Engineer: The target is the HTH cro/C1-type domain-containing protein from *Hamiltosporidium*, possibly just one domain of it. The binder is an antibody Fv, numbered sequentially along each chain.

Target: MPSDFDTKKVVLTKKIPSKPKEIKEEGETEKDFVGKEIGRIIAVKREEKKMTQKQLATRISKPSSLVSEWEHGIAVYDDKIADKFEKVLGIKIKRSNNRK

Starting VH and VL: VH: EVQLQESGPSLVKPSQTLSLTCSVTGDSDDSDHWSWIRKFPGNKLEYMGYITDTGRTRYHPSLKSRISITRDTSKNQYYLQLNSVTTEDTATYYCASMSLEVWGAGTTVTVSS VL: DIVLTQSPATLSVTPGDSVSLSCRASQSVSSNLHWYQQKSHESPRLLIKYASTLHSGIPSRFSGSGSGTDFTLSINSVETEDFGMYFCQQDNHFPSTFGGGTKLEIK

The predicted pose of the binder on its target:
Amino acid sequence: MPSDFDTKKVVLTKKIPSKPKEIKEEGETEKDFVGKEIGRIIAVKREEKKMTQKQLATRISKPSSLVSEWEHGIAVYDDKIADKFEKVLGIKIKRSNNRK
Amino acid sequence: EVQLQESGPSLVKPSQTLSLTCSVTGDSDDSDHWSWIRKFPGNKLEYMGYITDTGRTRYHPSLKSRISITRDTSKNQYYLQLNSVTTEDTATYYCASMSLEVWGAGTTVTVSS
Amino acid sequence: DIVLTQSPATLSVTPGDSVSLSCRASQSVSSNLHWYQQKSHESPRLLIKYASTLHSGIPSRFSGSGSGTDFTLSINSVETEDFGMYFCQQDNHFPSTFGGGTKLEIK
């Protein structure tokens, strides 16, 4: 196997800068993330309708990555996008002012 | 129809950096985010972290000081870098979709003098 | 981190028996609990997602139940290909965590 001095190959890989947002500062207003409950409801209903995330994304005119982020609960909540999911999937989504 | 395959060294010495590559092939109707998971001797599984298709990452708190997950979108490859390894990092390493529905075959890495 | 405790650690059964595997979470994970099978020298295979939703291509003899902290995977009439390790995984709290596994083995 390659030796421990083979780190040059790893160093030569150009990284796309990533900006993790793992920790919020104390005292900030609560960010209104989608969360796991809404994400699960979307994922379960989409699969019940035999739809892929790409197909759902097309139906709401959004990228597939946005659907994935909503289903994993890591997207920032947006009422207009929630409206699109409700219309296409026939579900109810709790609005931001009721999500505490 | 997505296939994942891990590659990298099978033996790494203590204090060195473990570097693994996840190569993604095939076509998927789903856009996805990629995760790294490892399985220790004794069958204990640990979720290490993820990278989104826009480059956002999140890491297991116990690994945060020494883990890096990066990507090269032109090659459809995703990378795990784990610094300052010890024998406790000996494990089988998997890449997987974030939903953990699709897993690579796994690659066993031994950390030993 | 959320601890998932699986029991029993080992189940020895004869093909045709029906079994239940338990997974208990240290705090509520709602229904964000998933079940995997892993056979020797293979990667994990998703069986059940969101506590009770059977994954595509998985035989209907597998079923899941529970919410909150107590979850069960059931296998009606175990077949010879079912022997191996079974893990639960929660995805409600980061980091995601796994149970210690239940080994299903032939008696």

How does the starting design sit?

Analyst: Everything here, poses and binding calls alike, comes from structure prediction; none of it is measured. In the model, VH covers the stretch from Thr52 to Ile74 of the target. Asp29 and Asp30 in CDR-H1 meet Thr52, Gln53 and Lys54, while His33 hydrogen-bonds to Ser68. In CDR-H2, Asp53 meets Ser65 and Arg56 forms a salt bridge with Glu69. Met98 in CDR-H3 rests on His72. VL covers the other side: Ser31 and Tyr50 lie on Arg40, with Tyr50 reaching Ala43 and Val44. Lys49 pairs with Glu47, and Asp91 with Lys36.

Engineer: The first round pairs VH H33I in CDR-H1 with VL S31L in CDR-L1. His33 hydrogen-bonds to target Ser68, and Ser31 packs against Arg40. Give me a call: keep, cut, or indifferent?

Analyst: Keep; predicted binding improves, and both changes carry forward. Ile33 now packs against Glu69, and Leu31 stays on Arg40. The pose shifts, and Asp30 loses its hydrogen bond to the backbone of Gln53. Added nonpolar surface may outweigh the lost polar contacts, but the pair can't be separated.

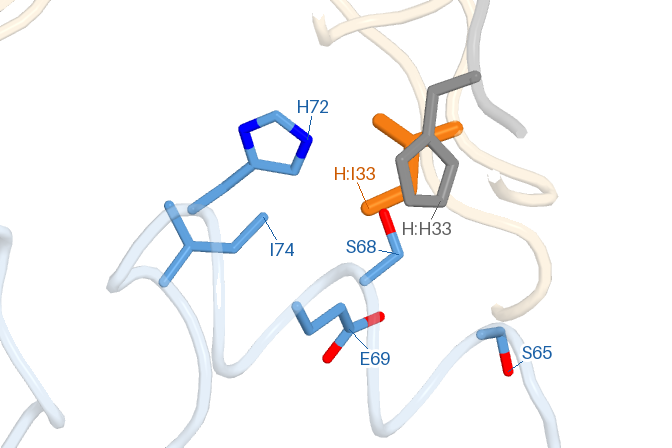
VH H33I in close-up, with the old side chain gray, the new one orange, and target residues including Ser68 and Glu69 blue. In every panel, a dashed line is a polar contact in that particular model; the description keeps to bonds found in a majority of the models.

Engineer: Next is VL N92E in CDR-L3, where Asn92 only grazes target Lys36. State how the substitution alters the predicted interaction.

Analyst: It leaves the predicted interaction unaltered, so the running best stands. Glu92 does pack against Lys36, and VH Arg58 picks up a salt bridge with Glu25. Opposite charges suit both spots, yet neither contact appears to add much.

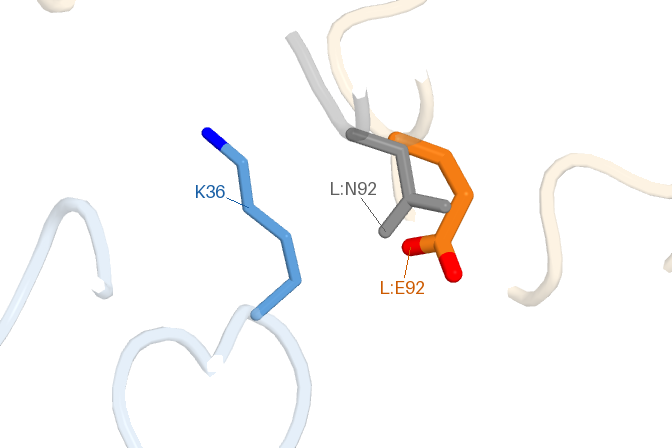
VL N92E in close-up, with target Lys36.

Engineer: This round joins VH S31R in CDR-H1 to VL N32S in CDR-L1. Ser31 hydrogen-bonds to target Ser68, and Asn32 to Arg40. Is the variant predicted to be a stronger binder than the running best?

Analyst: No, weaker by prediction; neither change is kept. Arg31 merely brushes Ser64 and Ser65, and Ser32 has no steady contact with the target. The loss of both hydrogen bonds probably contributes, though the two substitutions share the blame.

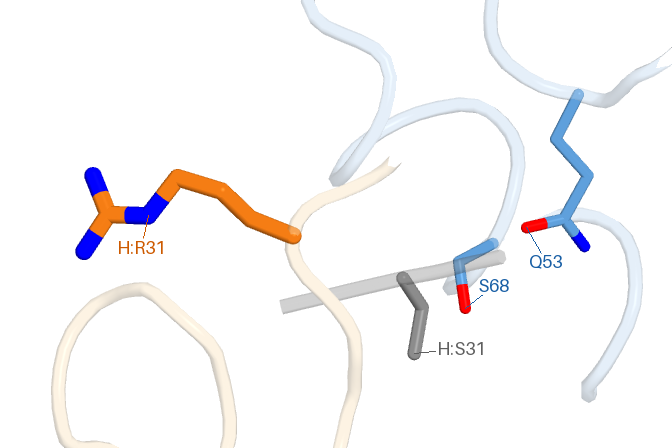
VH S31R in close-up, with target Gln53 and Ser68.

Engineer: Now VH R58K in CDR-H2 with VL H93Y in CDR-L3. Arg58 lightly touches target Glu25 and Glu26; His93 has no steady contact. Does the pair hurt predicted binding?

Analyst: No, predicted binding is essentially unchanged, and the running best stays put. Lys58 and Tyr93 both lack steady contacts. Both positions seem to lie at the margin of this interface.

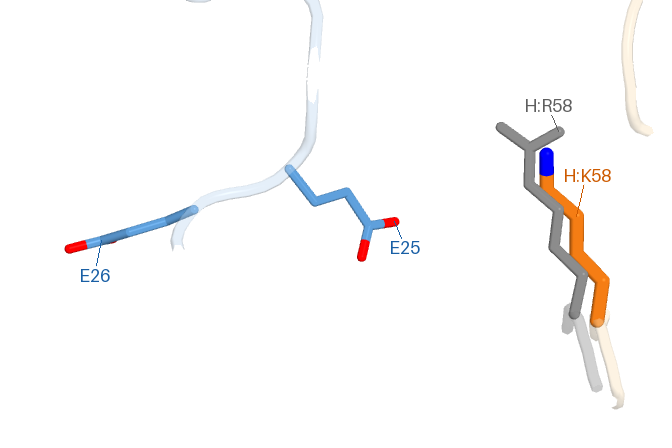
VH R58K in close-up, with target Glu25 and Glu26.

Engineer: Three CDR-H2 substitutions come together: VH Y50K, D53L and Y59I. Tyr50 packs against target Ile74. Asp53 packs against and hydrogen-bonds to Ser65, with its negative charge near that of Glu69. Tyr59 touches nothing steadily. Would you keep the variant or drop it?

Analyst: Drop it; predicted binding suffers badly. Lys50 trades Ile74 for a salt bridge with Glu25, Leu53 only skims Ser65, and Ile59 remains without contact. The pose moves, costing Ile33 its packing on Glu69, Met98 its packing on Ile74, and VL Asn32 its bond to Arg40. Replacing an aromatic ring with a charge beside Ile74 is a plausible contributor, but the three changes are not isolated.

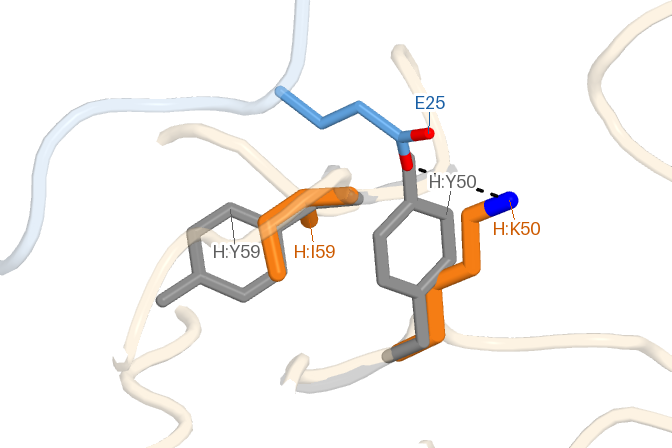
VH Y50K and Y59I in close-up, the old binder laid onto the new pose, with target Glu25.

Engineer: Give me a call on VH R58Y and E101D with VL D91S. Arg58, in CDR-H2, grazes target Glu25 and Glu26. Glu101, in CDR-H3, sits near the like-charged Glu47. Asp91, in CDR-L3, hydrogen-bonds to Lys36 through its backbone. Keep, cut, or indifferent?

Analyst: Cut; predicted binding worsens. Tyr58 and Asp101 make no steady contact, while Ser91 preserves the backbone bond. In the shifted pose Asp30 regains Gln53, but Ile33 leaves Glu69 and VL Asn32 loses Arg40. Those losses may matter; which substitution causes them is unclear.

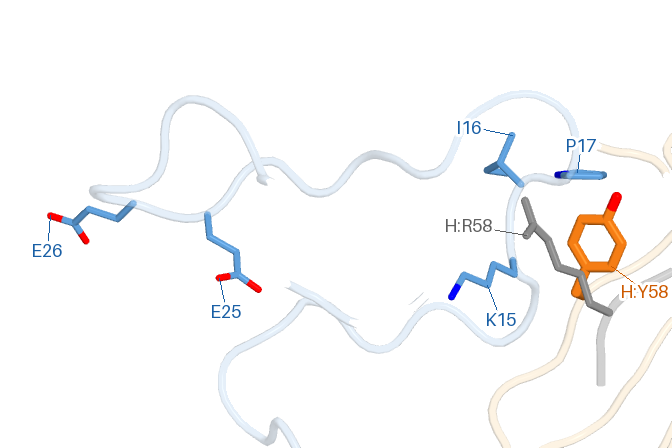
VH R58Y in close-up, with target residues including Ile16, Glu25 and Glu26.

Engineer: Here is VH Y59R alone, in CDR-H2; Tyr59 has no steady target contact. State how it alters the predicted interaction.

Analyst: The predicted interaction is unaltered, so Tyr59 remains in the running best. Arg59 finds no steady partner either. The pose shifts, with Asp30 packing against Gln53 while Asp53 stops packing against Ser65. This position seems to have little direct say.

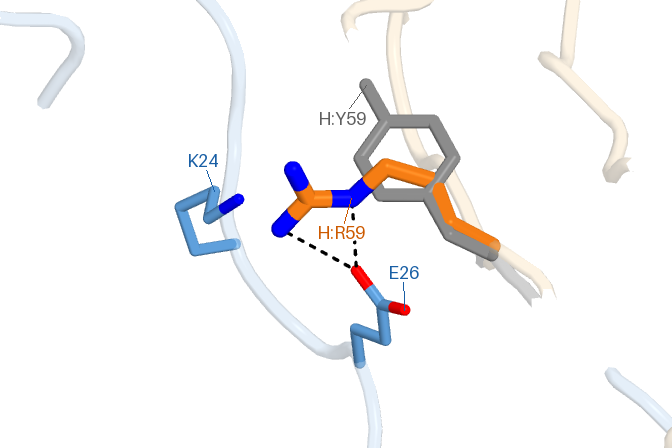
VH Y59R in close-up, the old binder laid onto the new pose, with target Lys24 and Glu26.

Engineer: The next trio is VH S31M and D32N in CDR-H1, plus VL Y50S in CDR-L2. Ser31 hydrogen-bonds to target Ser68, Asp32 brushes Ser65, and VL Tyr50 packs across Arg40, Ala43 and Val44. Is this predicted to be stronger than the running best?

Analyst: No, weaker by prediction, and all three are set aside. Asn32 takes up a hydrogen bond to Ser68, but Met31 and VL Ser50 have no steady contact. Ile33 reaches His72, Thr52 reaches Glu69 and Arg58 pairs with Glu30, while Asp53 loses its bond to Ser65 and VL Leu31 leaves Arg40. Losing the broad tyrosine surface on VL may outweigh the gains, though the trio is not separated.

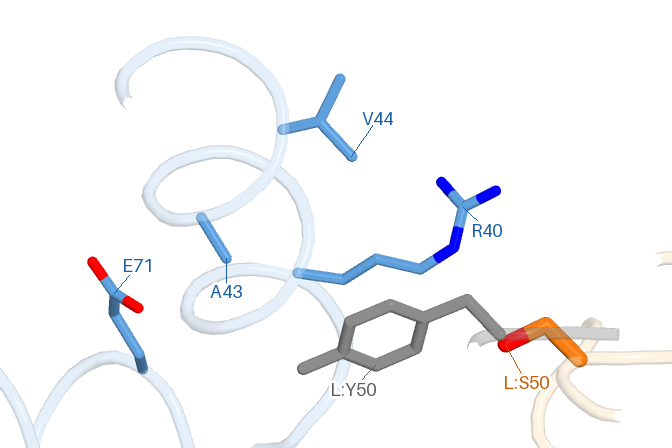
VL Y50S in close-up, with target residues including Arg40, Ala43 and Val44.

Engineer: This round combines VH Y50H and Y59D in CDR-H2 with VL D91E in CDR-L3. VH Tyr50 packs against target Ile74, Tyr59 is free of steady contact, and Asp91 bonds to Lys36 through its backbone. Does the combination hurt predicted binding?

Analyst: Yes, it hurts predicted binding severely. His50 barely meets Ile23, Asp59 stays contact-free, and Glu91 keeps the backbone bond. VL Asn32 also loses Arg40 as the pose shifts. The smaller, more polar histidine may serve poorly near Ile74, but the blame can't be assigned to it alone.

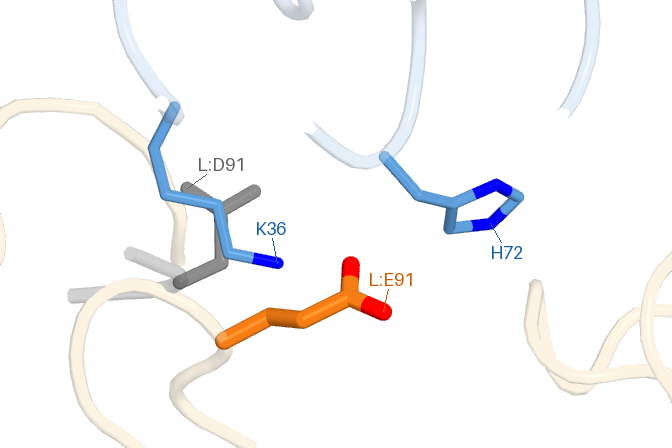
VL D91E in close-up, with target Lys36 and His72.

Engineer: Take VH D30T in CDR-H1, where Asp30 lightly touches target Gln53 and Ser64. Would you keep the variant or drop it?

Analyst: Either way; predicted binding doesn't shift, so Asp30 stays. Thr30 still brushes Ser64, and Arg58 gains a salt bridge with Glu25. The negative charge at position 30 appears dispensable here.

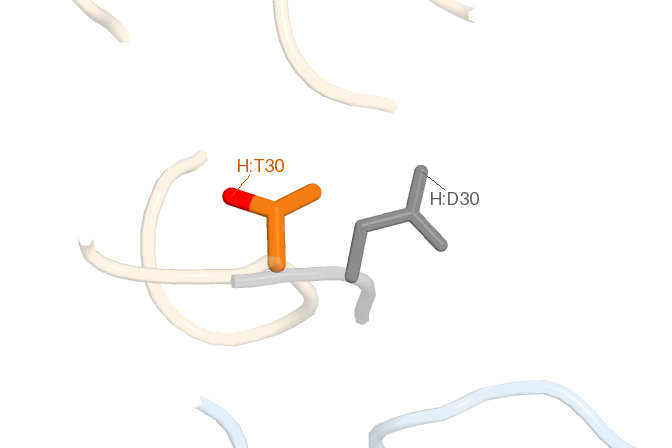
VH D30T in close-up, the old binder laid onto the new pose, with no target residue close enough to be drawn.

Engineer: Give me a call on VH D53N in CDR-H2. Asp53 packs against and hydrogen-bonds to target Ser65, near Glu69's like charge. Keep, cut, or indifferent?

Analyst: Indifferent; predicted binding is flat, and the running best keeps Asp53. Asn53 still packs against Ser65 but lacks the steady hydrogen bond. Removing the charge clash with Glu69 may offset that loss.

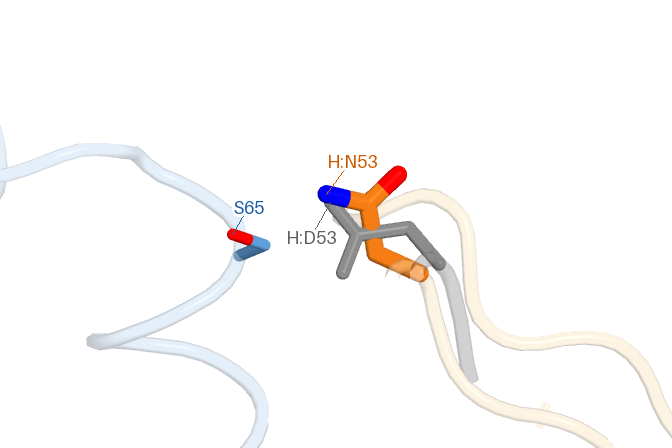
VH D53N in close-up, the old binder laid onto the new pose, with target Ser65.

Engineer: Three loops change together: VH S31G in CDR-H1, VH D53Y in CDR-H2 and VL N32Q in CDR-L1. Ser31 hydrogen-bonds to target Ser68, Asp53 meets Ser65 near Glu69, and Asn32 hydrogen-bonds to Arg40. State how the trio alters the predicted interaction.

Analyst: The predicted interaction is enhanced, and all three join the running best. Gly31 makes a backbone hydrogen bond to Gln53, Tyr53 packs against Ser65, and Gln32 keeps Arg40 while also packing against Lys36. The longer glutamine and the uncharged, aromatic tyrosine may both help, but no one change earns the credit.

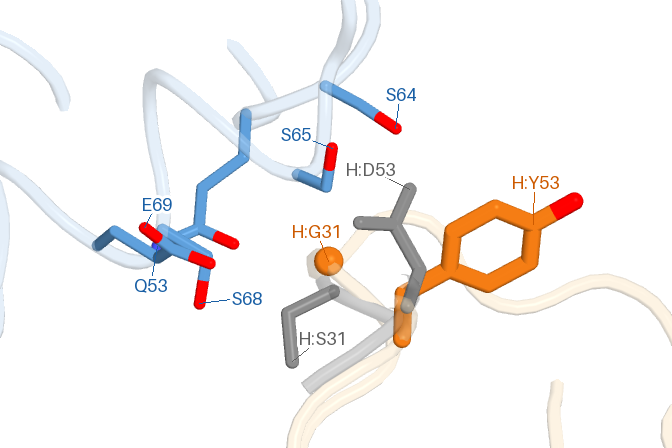
VH S31G and D53Y in close-up, with target residues including Gln53, Ser65 and Ser68.

Engineer: Now VL L31P in CDR-L1, replacing a leucine that packs against target Arg40. Is it predicted to be a stronger binder than the running best?

Analyst: No, weaker by prediction; Leu31 stays. Pro31 still packs against Arg40, so that contact alone doesn't explain the drop. The pose shifts, and although Arg58 pairs with Glu30, VL Tyr50 loses Ala43, which may contribute.

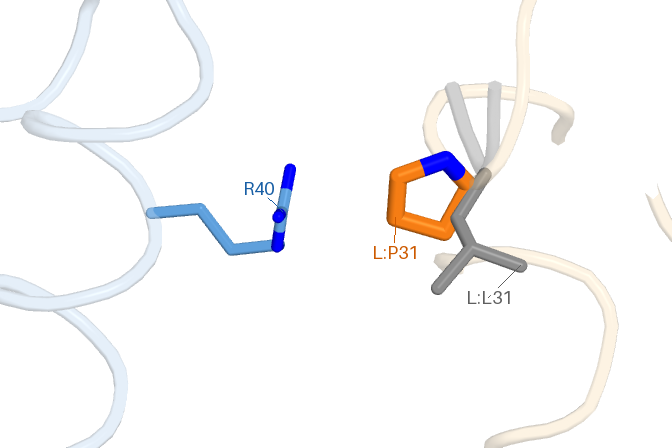
VL L31P in close-up, the old binder laid onto the new pose, with target Arg40.

Engineer: The next set is VH I33F in CDR-H1 with VL L31S and Q32F in CDR-L1. Ile33 packs against target Ser68 and Glu69, Leu31 against Arg40, and Gln32 against Lys36 with a hydrogen bond to Arg40. Does it hurt predicted binding?

Analyst: Yes, by a large predicted margin. Phe33 spreads over Ser68, Glu69, His72 and Ile74, and VL Phe32 covers Lys36 and Arg40. Yet Ser31 barely reaches Arg40, Gln32's hydrogen bond is gone, and Met98 leaves Ile74. Asp91 does gain a salt bridge with Lys36. More contact is plainly not enough; phenylalanine's bulk may fit poorly, though the three changes are entangled.

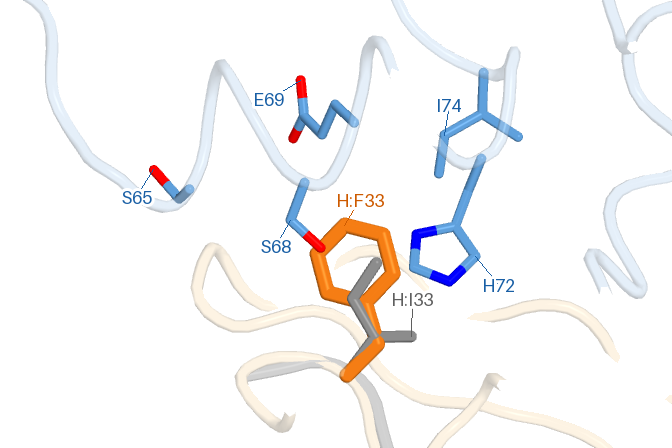
VH I33F in close-up, the old binder laid onto the new pose, with target residues including Ser68, Glu69 and His72.

Engineer: VH Y59L returns to CDR-H2, at the tyrosine without steady target contact. Would you keep the variant or drop it?

Analyst: Either way; predicted binding holds level, and Tyr59 stays. Leu59 also lacks a steady contact, despite a shift in pose. Side-chain character seems to matter little here.

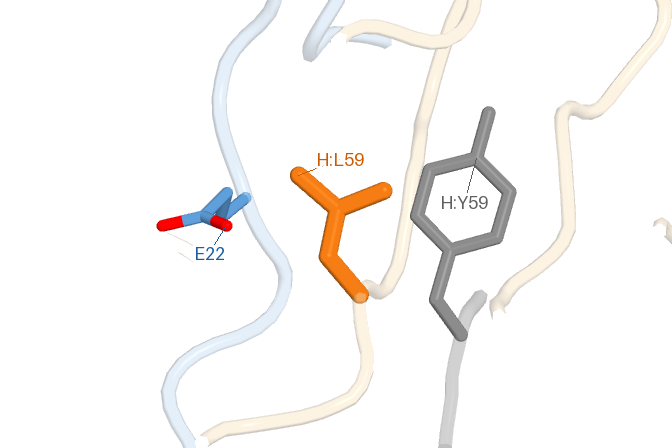
VH Y59L in close-up, with target Glu22.

Engineer: Give me a call on VL T53I in CDR-L2, where Thr53 only skims target Val44. Keep, cut, or indifferent?

Analyst: Keep; predicted binding improves, and Ile53 enters the running best. It packs steadily against Val44 in a shifted pose. A larger, more nonpolar side chain probably suits this valine better, and here the substitution stands alone.

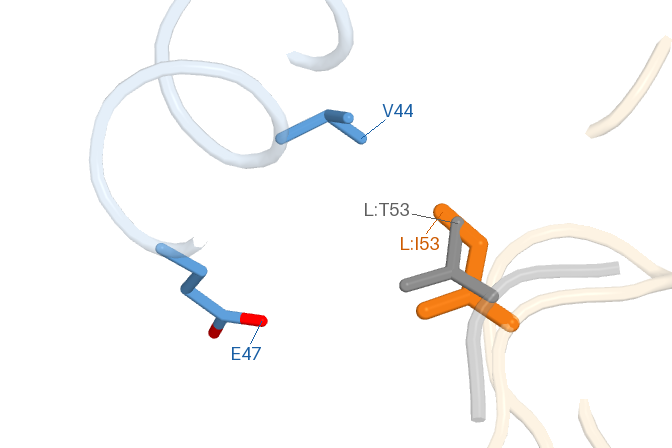
VL T53I in close-up, with target Val44 and Glu47.

Engineer: Next, VH D29E in CDR-H1; Asp29 packs against target Thr52. State how it alters the predicted interaction.

Analyst: It leaves the predicted interaction unaltered, so Asp29 stays. Glu29 packs against Gln53 and Lys54, and its side chain hydrogen-bonds to the backbone of Lys54. Asp30 gains a backbone bond to Ser64, but Gly31 loses its bond to Gln53 and Met98 leaves Ile74. Gains and losses may cancel.

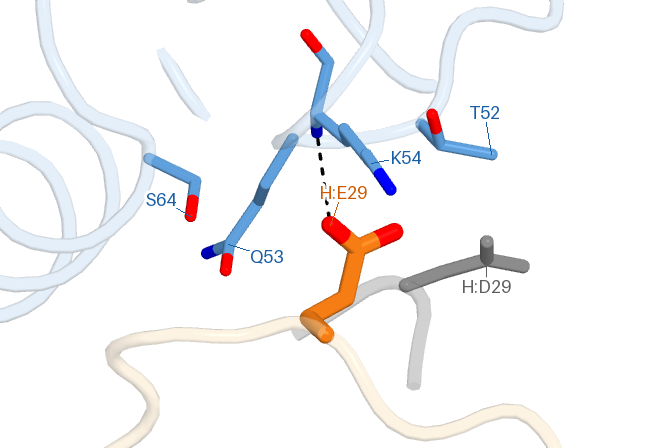
VH D29E in close-up, with target residues including Thr52, Gln53 and Lys54.

Engineer: This round repeats VH D29E, adding VH T54G in CDR-H2 and VL N92E in CDR-L3. Asp29 packs against target Thr52, Thr54 has no steady contact, and Asn92 grazes Lys36. Is the variant predicted to be stronger than the running best?

Analyst: No, equivalent by prediction; none is adopted. Glu29 stays on Thr52 and forms a backbone-to-backbone hydrogen bond with Lys54. Gly54 touches nothing steadily, while Glu92 packs against Lys36. As before, extra contact near these lysines brings no clear predicted gain.

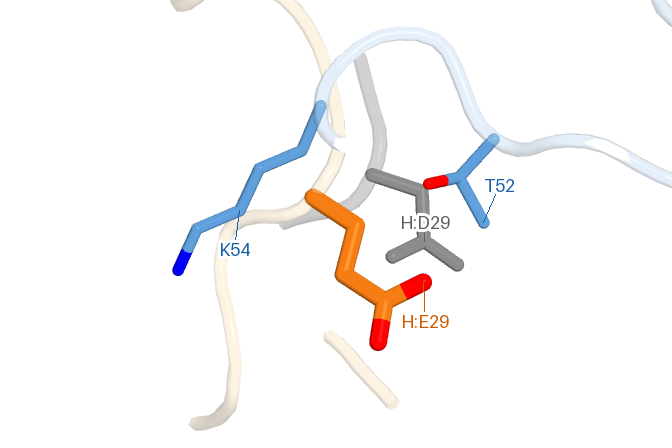
VH D29E in close-up, with target Thr52 and Lys54.

Engineer: Which design finishes best?

Analyst: The one carrying VH S31G, H33I and D53Y with VL S31L, N32Q and T53I. It is predicted to bind far better than the starting design.

Final VH and VL: VH: EVQLQESGPSLVKPSQTLSLTCSVTGDSDDGDIWSWIRKFPGNKLEYMGYITYTGRTRYHPSLKSRISITRDTSKNQYYLQLNSVTTEDTATYYCASMSLEVWGAGTTVTVSS VL: DIVLTQSPATLSVTPGDSVSLSCRASQSVSLQLHWYQQKSHESPRLLIKYASILHSGIPSRFSGSGSGTDFTLSINSVETEDFGMYFCQQDNHFPSTFGGGTKLEIK

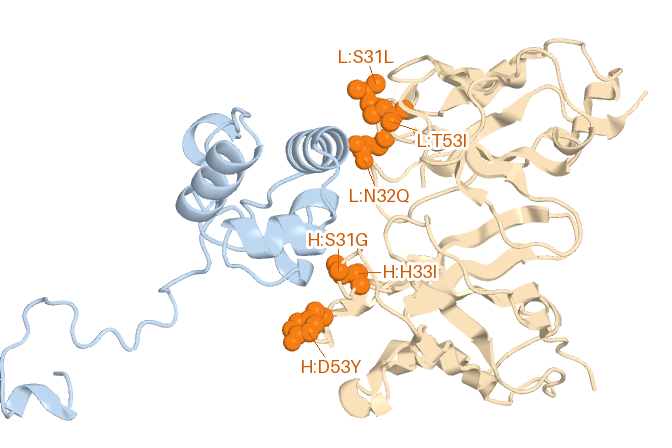
The whole final complex, with the target pale blue, the binder pale orange, and the side chains that differ from the start shown as orange spheres.

Engineer: What does this target want from a binder?

Analyst: The predictions favor nonpolar packing on VL, around Arg40 and Val44. Isoleucine at VL position 53 has the clearest support. Leucine at VL 31 beats proline directly; its advantage over serine rests on combined changes. Keep VL Tyr50 as a broad surface over Arg40 and Val44, and a side chain at VL 32 that can hydrogen-bond to Arg40. Glutamine does this while also packing against Lys36, though neither position was tested alone.

On VH, the predictions favor a medium-sized nonpolar residue at 33, near Ser68 and Glu69, and tyrosine at 50, against Ile74. Lysine and histidine at 50 both appear in sharply worse combinations. Tyrosine at 53 and glycine at 31 belong to a favorable set, without individual proof. Arg56 opposite Glu69 and VL Lys49 opposite Glu47 are sensible charge pairs to preserve, though untested.

Avoid giving up central packing for new charge pairs at the edge: Arg58's salt bridges with Glu25 or Glu30 never bring a clear predicted gain. VH 59 tolerates arginine or leucine, so it deserves little effort. Nor should contacts simply be counted: phenylalanine at VH 33 and VL 32 touches more of the target, in a combination predicted to bind far worse.